The target was a cyclin N-terminal domain-containing protein from Poaceae.

Target sequence: MPSDPTPLHRHSPPMTVGAPPSPSLSDLLDVNNELAVVEYTEEIYTFYKIAQHERRPCDYLEDQVEIDANMRAVLVDRILDAHDRFKLTPDTLYLTIYIMDLYISLQPILQWELQLVGVSAMLIVCKYEETWAPEVSELIFISGYPREQILSMEKAILNRLEWNLTVPTVYKFLLRFLKAATLGNKAEKEMENMAFFFAELALLQYDLVTRMPSLVAASAVYAARLTLNKAPLWTETLKHHTGFRESEAELM

Starting minibinder sequence: MFRFFQRRLPFLAKFIKQNDFSPEAKKFLISVLKPLIEIIKEFGDDEESQKIIFLLKEIIDELEK

Predicted complex (target, then binder):
Amino acid sequence: MPSDPTPLHRHSPPMTVGAPPSPSLSDLLDVNNELAVVEYTEEIYTFYKIAQHERRPCDYLEDQVEIDANMRAVLVDRILDAHDRFKLTPDTLYLTIYIMDLYISLQPILQWELQLVGVSAMLIVCKYEETWAPEVSELIFISGYPREQILSMEKAILNRLEWNLTVPTVYKFLLRFLKAATLGNKAEKEMENMAFFFAELALLQYDLVTRMPSLVAASAVYAARLTLNKAPLWTETLKHHTGFRESEAELM
Amino acid sequence: MFRFFQRRLPFLAKFIKQNDFSPEAKKFLISVLKPLIEIIKEFGDDEESQKIIFLLKEIIDELEK
């Protein structure tokens, strides 16, 4: 008789004991397995639509004395550059920005600390999201902060967030909405690339920090369709899967 | 500074020169690109920042045609 199943299994349908391991390299090279890596079910999406409302960044610049929206944009551009340079996953990028904004929502930040918060948030996410992050020490080196300050800030962020990093990001919704907009058609790569570009651009915009990740993702898809002259701009399929009307998706 | 956008803007510029856009698309693209110029001016005074500003202005000029 098992005496103490893990808490993760008592609220889910019965599955194999323990979580399945991450896909191996051979699984990723398997043609049949490529689509399974990024597939979402309707049930997972429904859960994300509800969960996204928890622990949201606030309109924190009203209370911050030393930082402003332009300083934030510079930091976000630096995070985007580092993410691209180190070939990190999009999940890492979007989760880093969320953690950064949430921490700044909860703590007064001195101007010199802003870049420290950003690099520390990125390192936290790399340690928990990336299978291999061998260039993390290089990120520490180029940041210009003493290693001790970075370690102290990482701990401060984790403690403030109560070590809970689980949130559906803009990227999770964007994947879902692009699948609906393209119907899986690989020939729609230009539209996907444009939507990712607008979603990255949206990260720079402080005005969007308080908005729901699903709405930001929907607006990125809308912007891509507008730019590429798609007709209609907002299909019934997109309205159904995003839960937004066209007028709402014009957010940007 | 702004090295991520330095790498992306030439592709956007090529795309904009090669395509026609609706008036609504032009208005939208200008609205998201113009604020970038002001941010880069505030924090970037090096040669690379000036190149980015110049490229952004060229893109916006093309859209305003």
């Amino acid at each position: 008789m098992p005496s103490d199943p893990t808490p993760l299994h008592r609220h889910s349908p019965p599955m194999t004991v323990g979580a399945p391991p991450s896909p191996s390299l051979s699984d990723l090279l398997d043609v049949n397995n490529e689509l399974a890596v990024v597939e979402y079910t309707e049930e997972i999406y429904t859960f994300y639509k509800i969960a996204q409302h928890e622990r949201r960044p606030c309109d924190y610049l009203e209370d911050q004395v030393e930082i402003d929206a332009n300083m934030r944009a510079v930091l976000v551009d630096r995070i985007l550059d580092a993410h691209d340079r180190f070939k990190l996953t999009p999940d890492t990028l979007y989760l880093t920005i969320y953690i950064m904004d949430l921490y700044i929502s909860l703590q007064p930040i001195l101007q010199w600390e802003l870049q420290l918060v950003g690099v520390s948030a990125m390192l936290i996410v790399c340690k928990y999201e990336e299978t291999w992050a061998p260039e993390v020490s290089e990120l520490i080196f180029i940041s210009g902060y003493p290693r001790e300050q970075i370690l102290s800030m990482e701990k401060a962020i984790l403690n403030r967030l109560e070590w809970n990093l689980t949130v559906p990001t803009v990227y999770k919704f964007l994947l879902r909405f692009l699948k609906a907009a393209t119907l899986g058609n690989k020939a729609e790569k230009e539209m996907e690339n444009m939507a990712f570009f607008f979603a990255e651009l949206a990260l720079l915009q402080y005005d969007l920090v308080t908005r729901m990740p699903s709405l930001v993702a929907a607006s990125a898809v809308y912007a891509a369709r507008l730019t590429l002259n798609k007709a209609p701009l907002w299909t019934e399929t997109l309205k159904h899967h995003t839960g937004f009307r066209e007028s709402e998706a014009e957010l940007m | 500074m702004f090295r991520f956008f330095q790498r992306r803007l030439p592709f956007l510029a090529k795309f904009i020169k090669q395509n026609d856009f609706s008036p609504e698309a032009k208005k939208f693209l200008i609205s998201v690109l113009k604020p970038l110029i002001e941010i880069i001016k505030e924090f970037g005074d090096d040669e690379e920042s000036q190149k980015i500003i110049f490229l952004l202005k060229e893109i916006i000029d093309e859209l305003e045609k």

All structures, and all gains, losses and neutral effects described here, were computed rather than measured.

The replacement F28W, in the binder's second helix, was strongly disfavored by the calculation. F28 had lain among target F198, A223, L226 and M252. Tryptophan no longer touched L226, and binder L29 lost contact with target T227, suggesting that the larger ring fitted this hydrophobic site poorly. The starting design remained the parent.

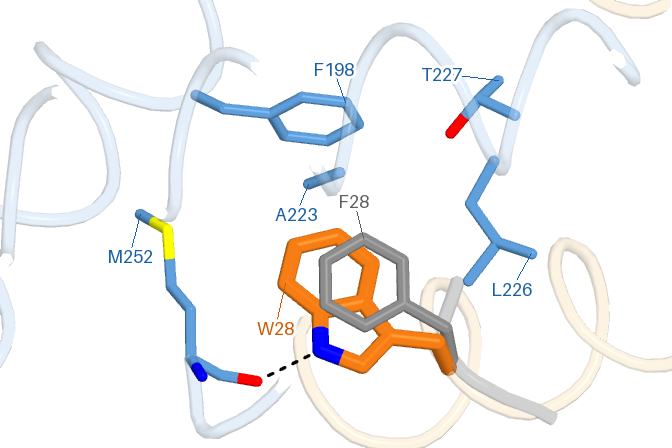
F28W is shown with the old side chain in gray, the new one in orange, and target F198, A223, L226, T227 and M252 in blue. In every panel, a dashed line is a polar contact in that particular model; the text goes by what most predictions agree on, which may be fewer bonds.

With F28R, predicted binding was also greatly reduced. The arginine could not be placed reliably, so its contacts were unknown, but a charged group would plausibly be costly among the nonpolar side chains that had surrounded phenylalanine. F28 was kept.

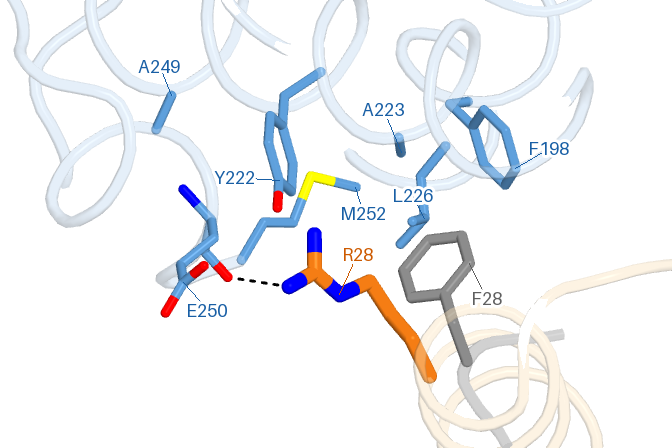
F28R is shown near target F198, Y222, A223, L226, E250 and M252.

F4Y, in the first helix, was predicted to be beneficial. Tyrosine preserved the ring's packing against target L80, D81, D84 and E200, while adding a hydrogen bond to E200 and a backbone hydrogen bond to D77. Binder F2 and F5 also gained contacts. The hydroxyl probably helped by giving the target carboxylate a partner at no cost in packing. This variant became the parent.

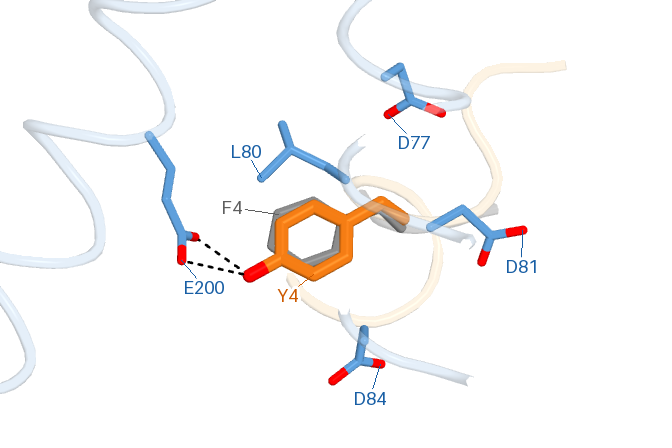
F4Y is shown with target D77, L80, D81, D84 and E200.

The modelled interaction grew stronger with E24K, in the second helix. Glutamate had only rested against target L226; lysine kept that contact, hydrogen-bonded to Y222 and formed a salt bridge with E250. A positive charge appeared to suit this acidic neighborhood, and K24 was carried forward.

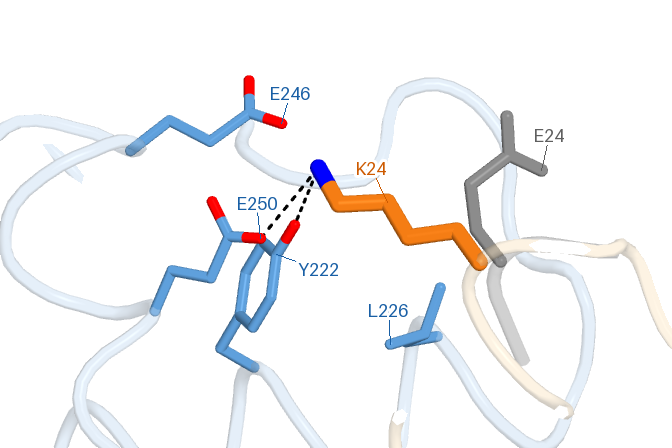
E24K is shown with target Y222, L226, E246 and E250.

P35R, also in the second helix, was predicted to be strongly deleterious. Proline had made no persistent contact, whereas arginine lay against target Q205 and hydrogen-bonded to it. Despite other gains, binder I39 lost its packing against target N70 and A73. Proline may have shaped the helix so that its far end met the target, although the contacts alone did not explain so large a loss. P35 was retained.

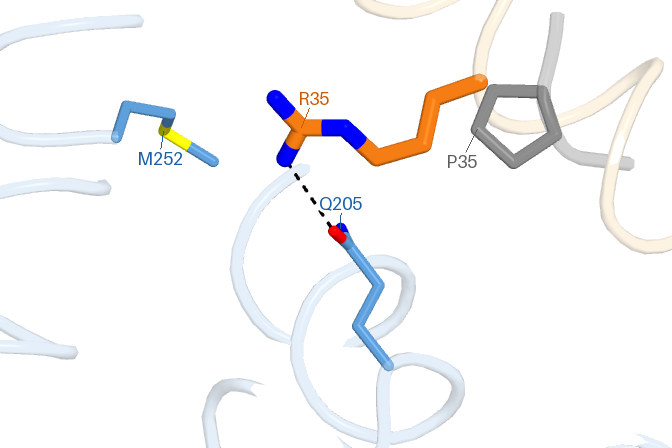
P35R is shown beside target Q205 and M252.

Predicted binding was improved by L12M/L29N/V32Q. In the first helix, methionine kept leucine's contact with target F197 and also reached M194. In the second, N29 exchanged packing against target F198 for a hydrogen bond to T227. V32 had only grazed target L201 and Q205, whereas glutamine hydrogen-bonded to Q205 and the backbone of M252, and also packed against M252. Longer reach and new polar pairings may both have contributed, but no replacement was tested alone. All three entered the parent.

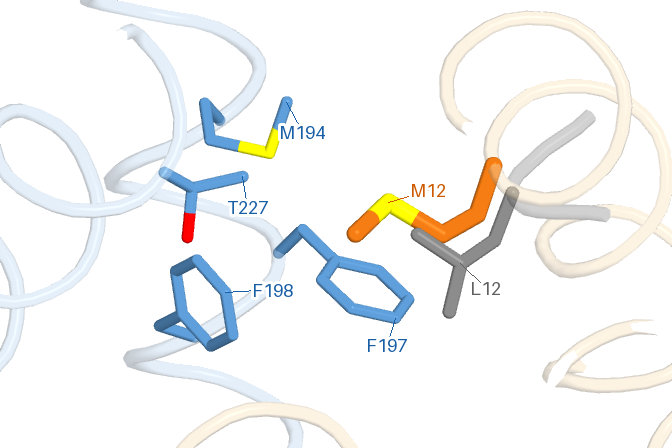
L12M is shown with target M194, F197, F198 and T227.

A25L, in the second helix, made the modelled interaction much weaker. Alanine had sat against target L226, and no dependable arrangement emerged for leucine. The position may leave room for only a small side chain, and alanine was kept.

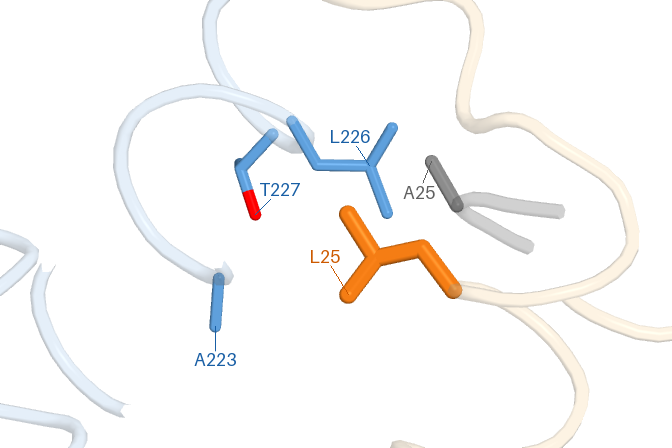
A25L is shown near target A223, L226 and T227.

The first-helix replacement R7Y was expected to hurt. Arginine had formed salt bridges with target D81 and D84, despite lying near the positive R85. Tyrosine merely brushed D84, and binder F2 and R3 lost contacts as well. The loss of charge pairing probably outweighed the packing gained elsewhere, and the parent kept R7.

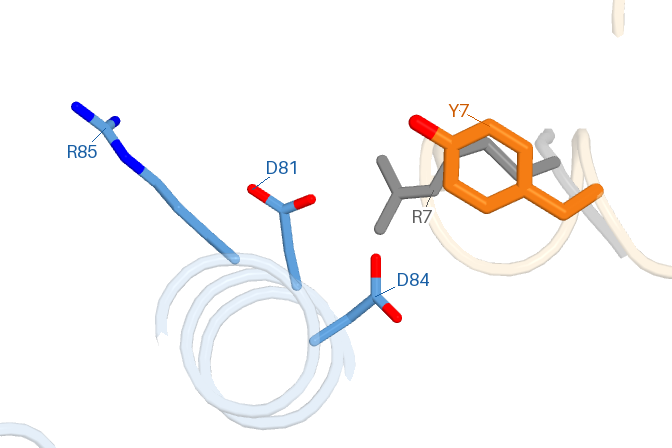
R7Y is shown with target D81, D84 and R85.

S31R, in the second helix, left predicted binding essentially unchanged. Serine had no lasting partner, while arginine hydrogen-bonded to the backbone of target M252. The cost of ordering a long, flexible side chain may have offset that bond. The replacement was not adopted.

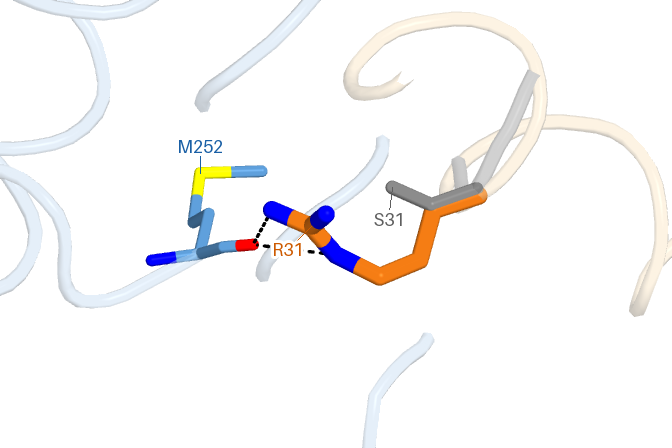
S31R is shown beside target M252.

The calculation strongly disfavored F2I/F28Q/F43E. In the N-terminal loop, F2 had covered target A73, V74 and D77, whereas isoleucine only skimmed D77 and D81. In the second helix, Q28 gained a hydrogen bond to the backbone of target M252 but lost F198. E43 gave up phenylalanine's contacts with target N70 and M71 and brought a negative charge close to D77. Lost aromatic packing and charge repulsion were both plausible causes and could not be separated. The variant was discarded.

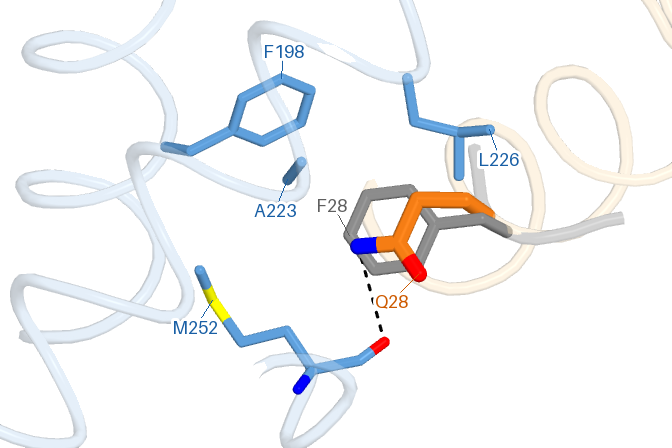
F28Q is shown with target F198, A223, L226 and M252.

Predicted binding was reduced by Y4I. Isoleucine still touched target L80 and D84, but lost the packing against D81 and E200 and the hydrogen bond to E200. Together with F4Y, this suggested that the first-helix site preferred a ring long enough to span it and tipped with a hydrogen-bond donor. Y4 stayed.

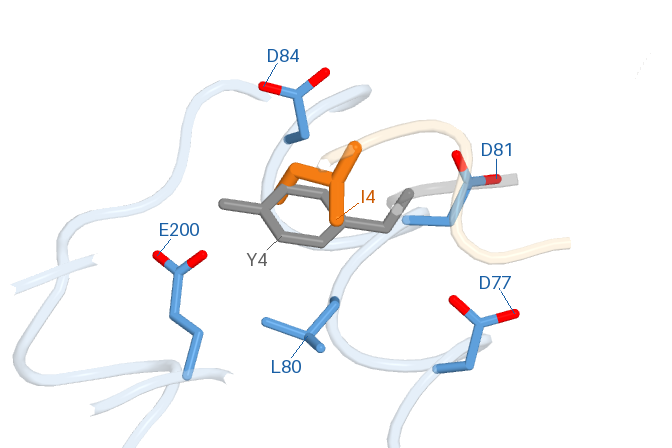
Y4I is shown with target D77, L80, D81, D84 and E200.

F21Y, in the loop between the binder's helices, was predicted to be deleterious. Tyrosine settled against target T227, which phenylalanine had scarcely reached, while binder F5 lost its backbone hydrogen bond to target D77. The local contacts did not explain the decline. F21 was retained.

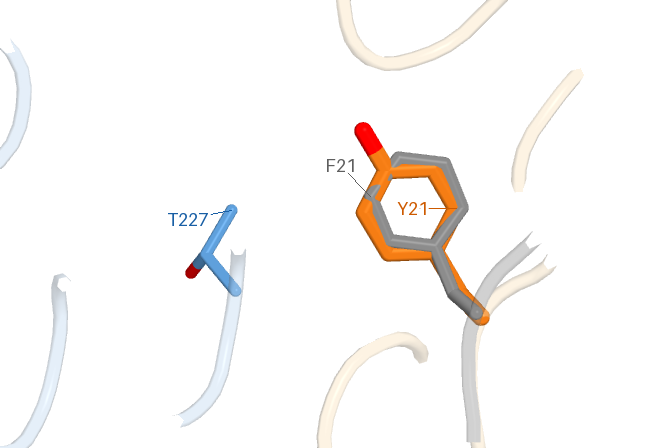
F21Y is shown beside target T227.

With Y4I/F15Y/A25S, the modelled interaction became far weaker. In the parent, Y4 had engaged the patch around target E200, F15 in the same helix had contacted target M194 and L228, and A25 had met target L226. None of the new side chains could be positioned with confidence. Y4I had been unfavorable alone, but the share of each replacement here was unresolved, and none was kept.

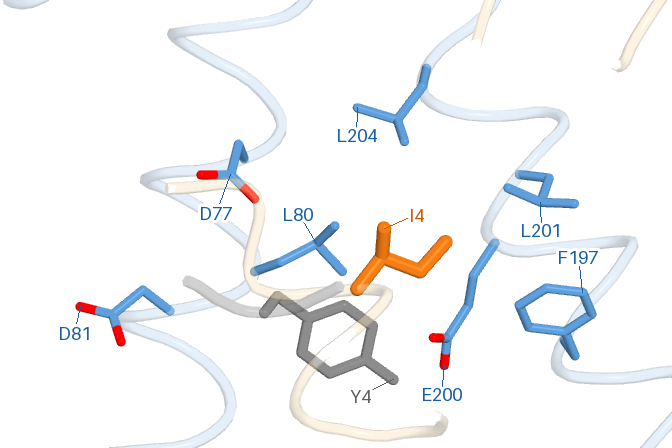
Y4I is shown in this combined variant with target D77, L80, D81, F197, E200, L201 and L204.

Q32R/L36M/E42Q, all in the second helix, was disfavored by the calculation. R32 maintained glutamine's contacts with target M252 but lost the hydrogen bond to Q205. M36 packed against target L204, which leucine had touched only lightly. Q42 removed a negative charge near target D68, but also lost the hydrogen bond to N70. The missing hydrogen bonds may together have outweighed the gains, and the parent stood.

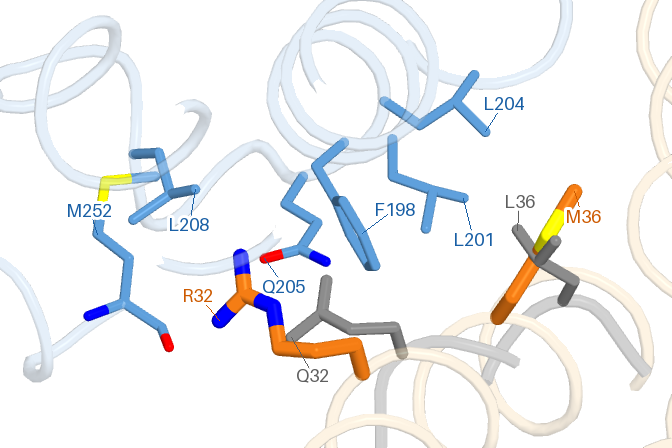
Q32R and L36M are shown with target F198, L201, L204, Q205, L208 and M252.

R7Y/K24E/I39V reduced predicted binding. Y7 lacked arginine's salt bridges to target D81 and D84, and E24 kept target L226 but lost Y222 and E250. In the second helix, the shorter V39 hardly reached target N70 and A73, against which isoleucine had packed. The result agreed with the single replacements at positions 7 and 24, although the effect of I39V was not isolated. The variant was not carried forward.

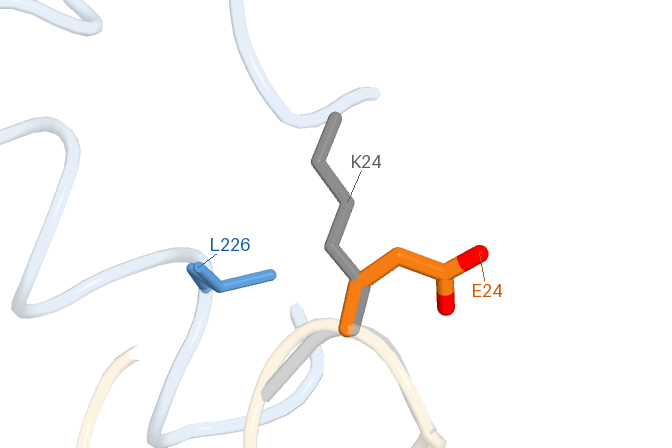
K24E is shown beside target L226, with the old binder superimposed on the new pose.

The best design overall carried F4Y/L12M/E24K/L29N/V32Q. Its predicted binding was greatly improved over the start, and its interface was modelled with confidence.

Final minibinder sequence: MFRYFQRRLPFMAKFIKQNDFSPKAKKFNISQLKPLIEIIKEFGDDEESQKIIFLLKEIIDELEK

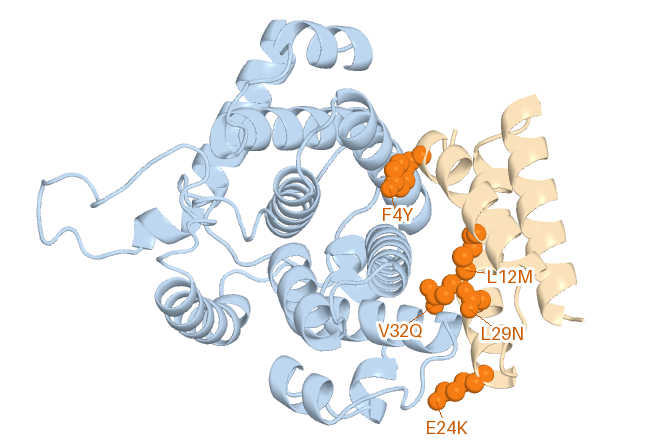
The whole final complex is shown with the target in pale blue, the binder in pale orange, and the side chains that differ from the start as orange spheres.

The predictions favored a binder that combined aromatic packing with well-placed polar groups. Binder position 28 was best served by phenylalanine against target F198, A223, L226 and M252, and position 4 by tyrosine, which both packed and hydrogen-bonded to target E200. Positive side chains were preferred at position 7, facing target D81 and D84, and at position 24, facing target E250. Binder M12, N29 and Q32 were favored as a set, with packing against target M194 and F197 and hydrogen bonds to T227, Q205 and M252. Binder F2, F5, F15, I39 and F43 supplied further hydrophobic contact, though none was varied alone.

The calculations argued against enlarging or charging binder F28, placing a bulky residue at A25, replacing the ring of Y4 with isoleucine, or removing the positive charges that faced target acids. They also favored keeping binder P35 and F21, where replacements added local contacts yet weakened the modelled interaction.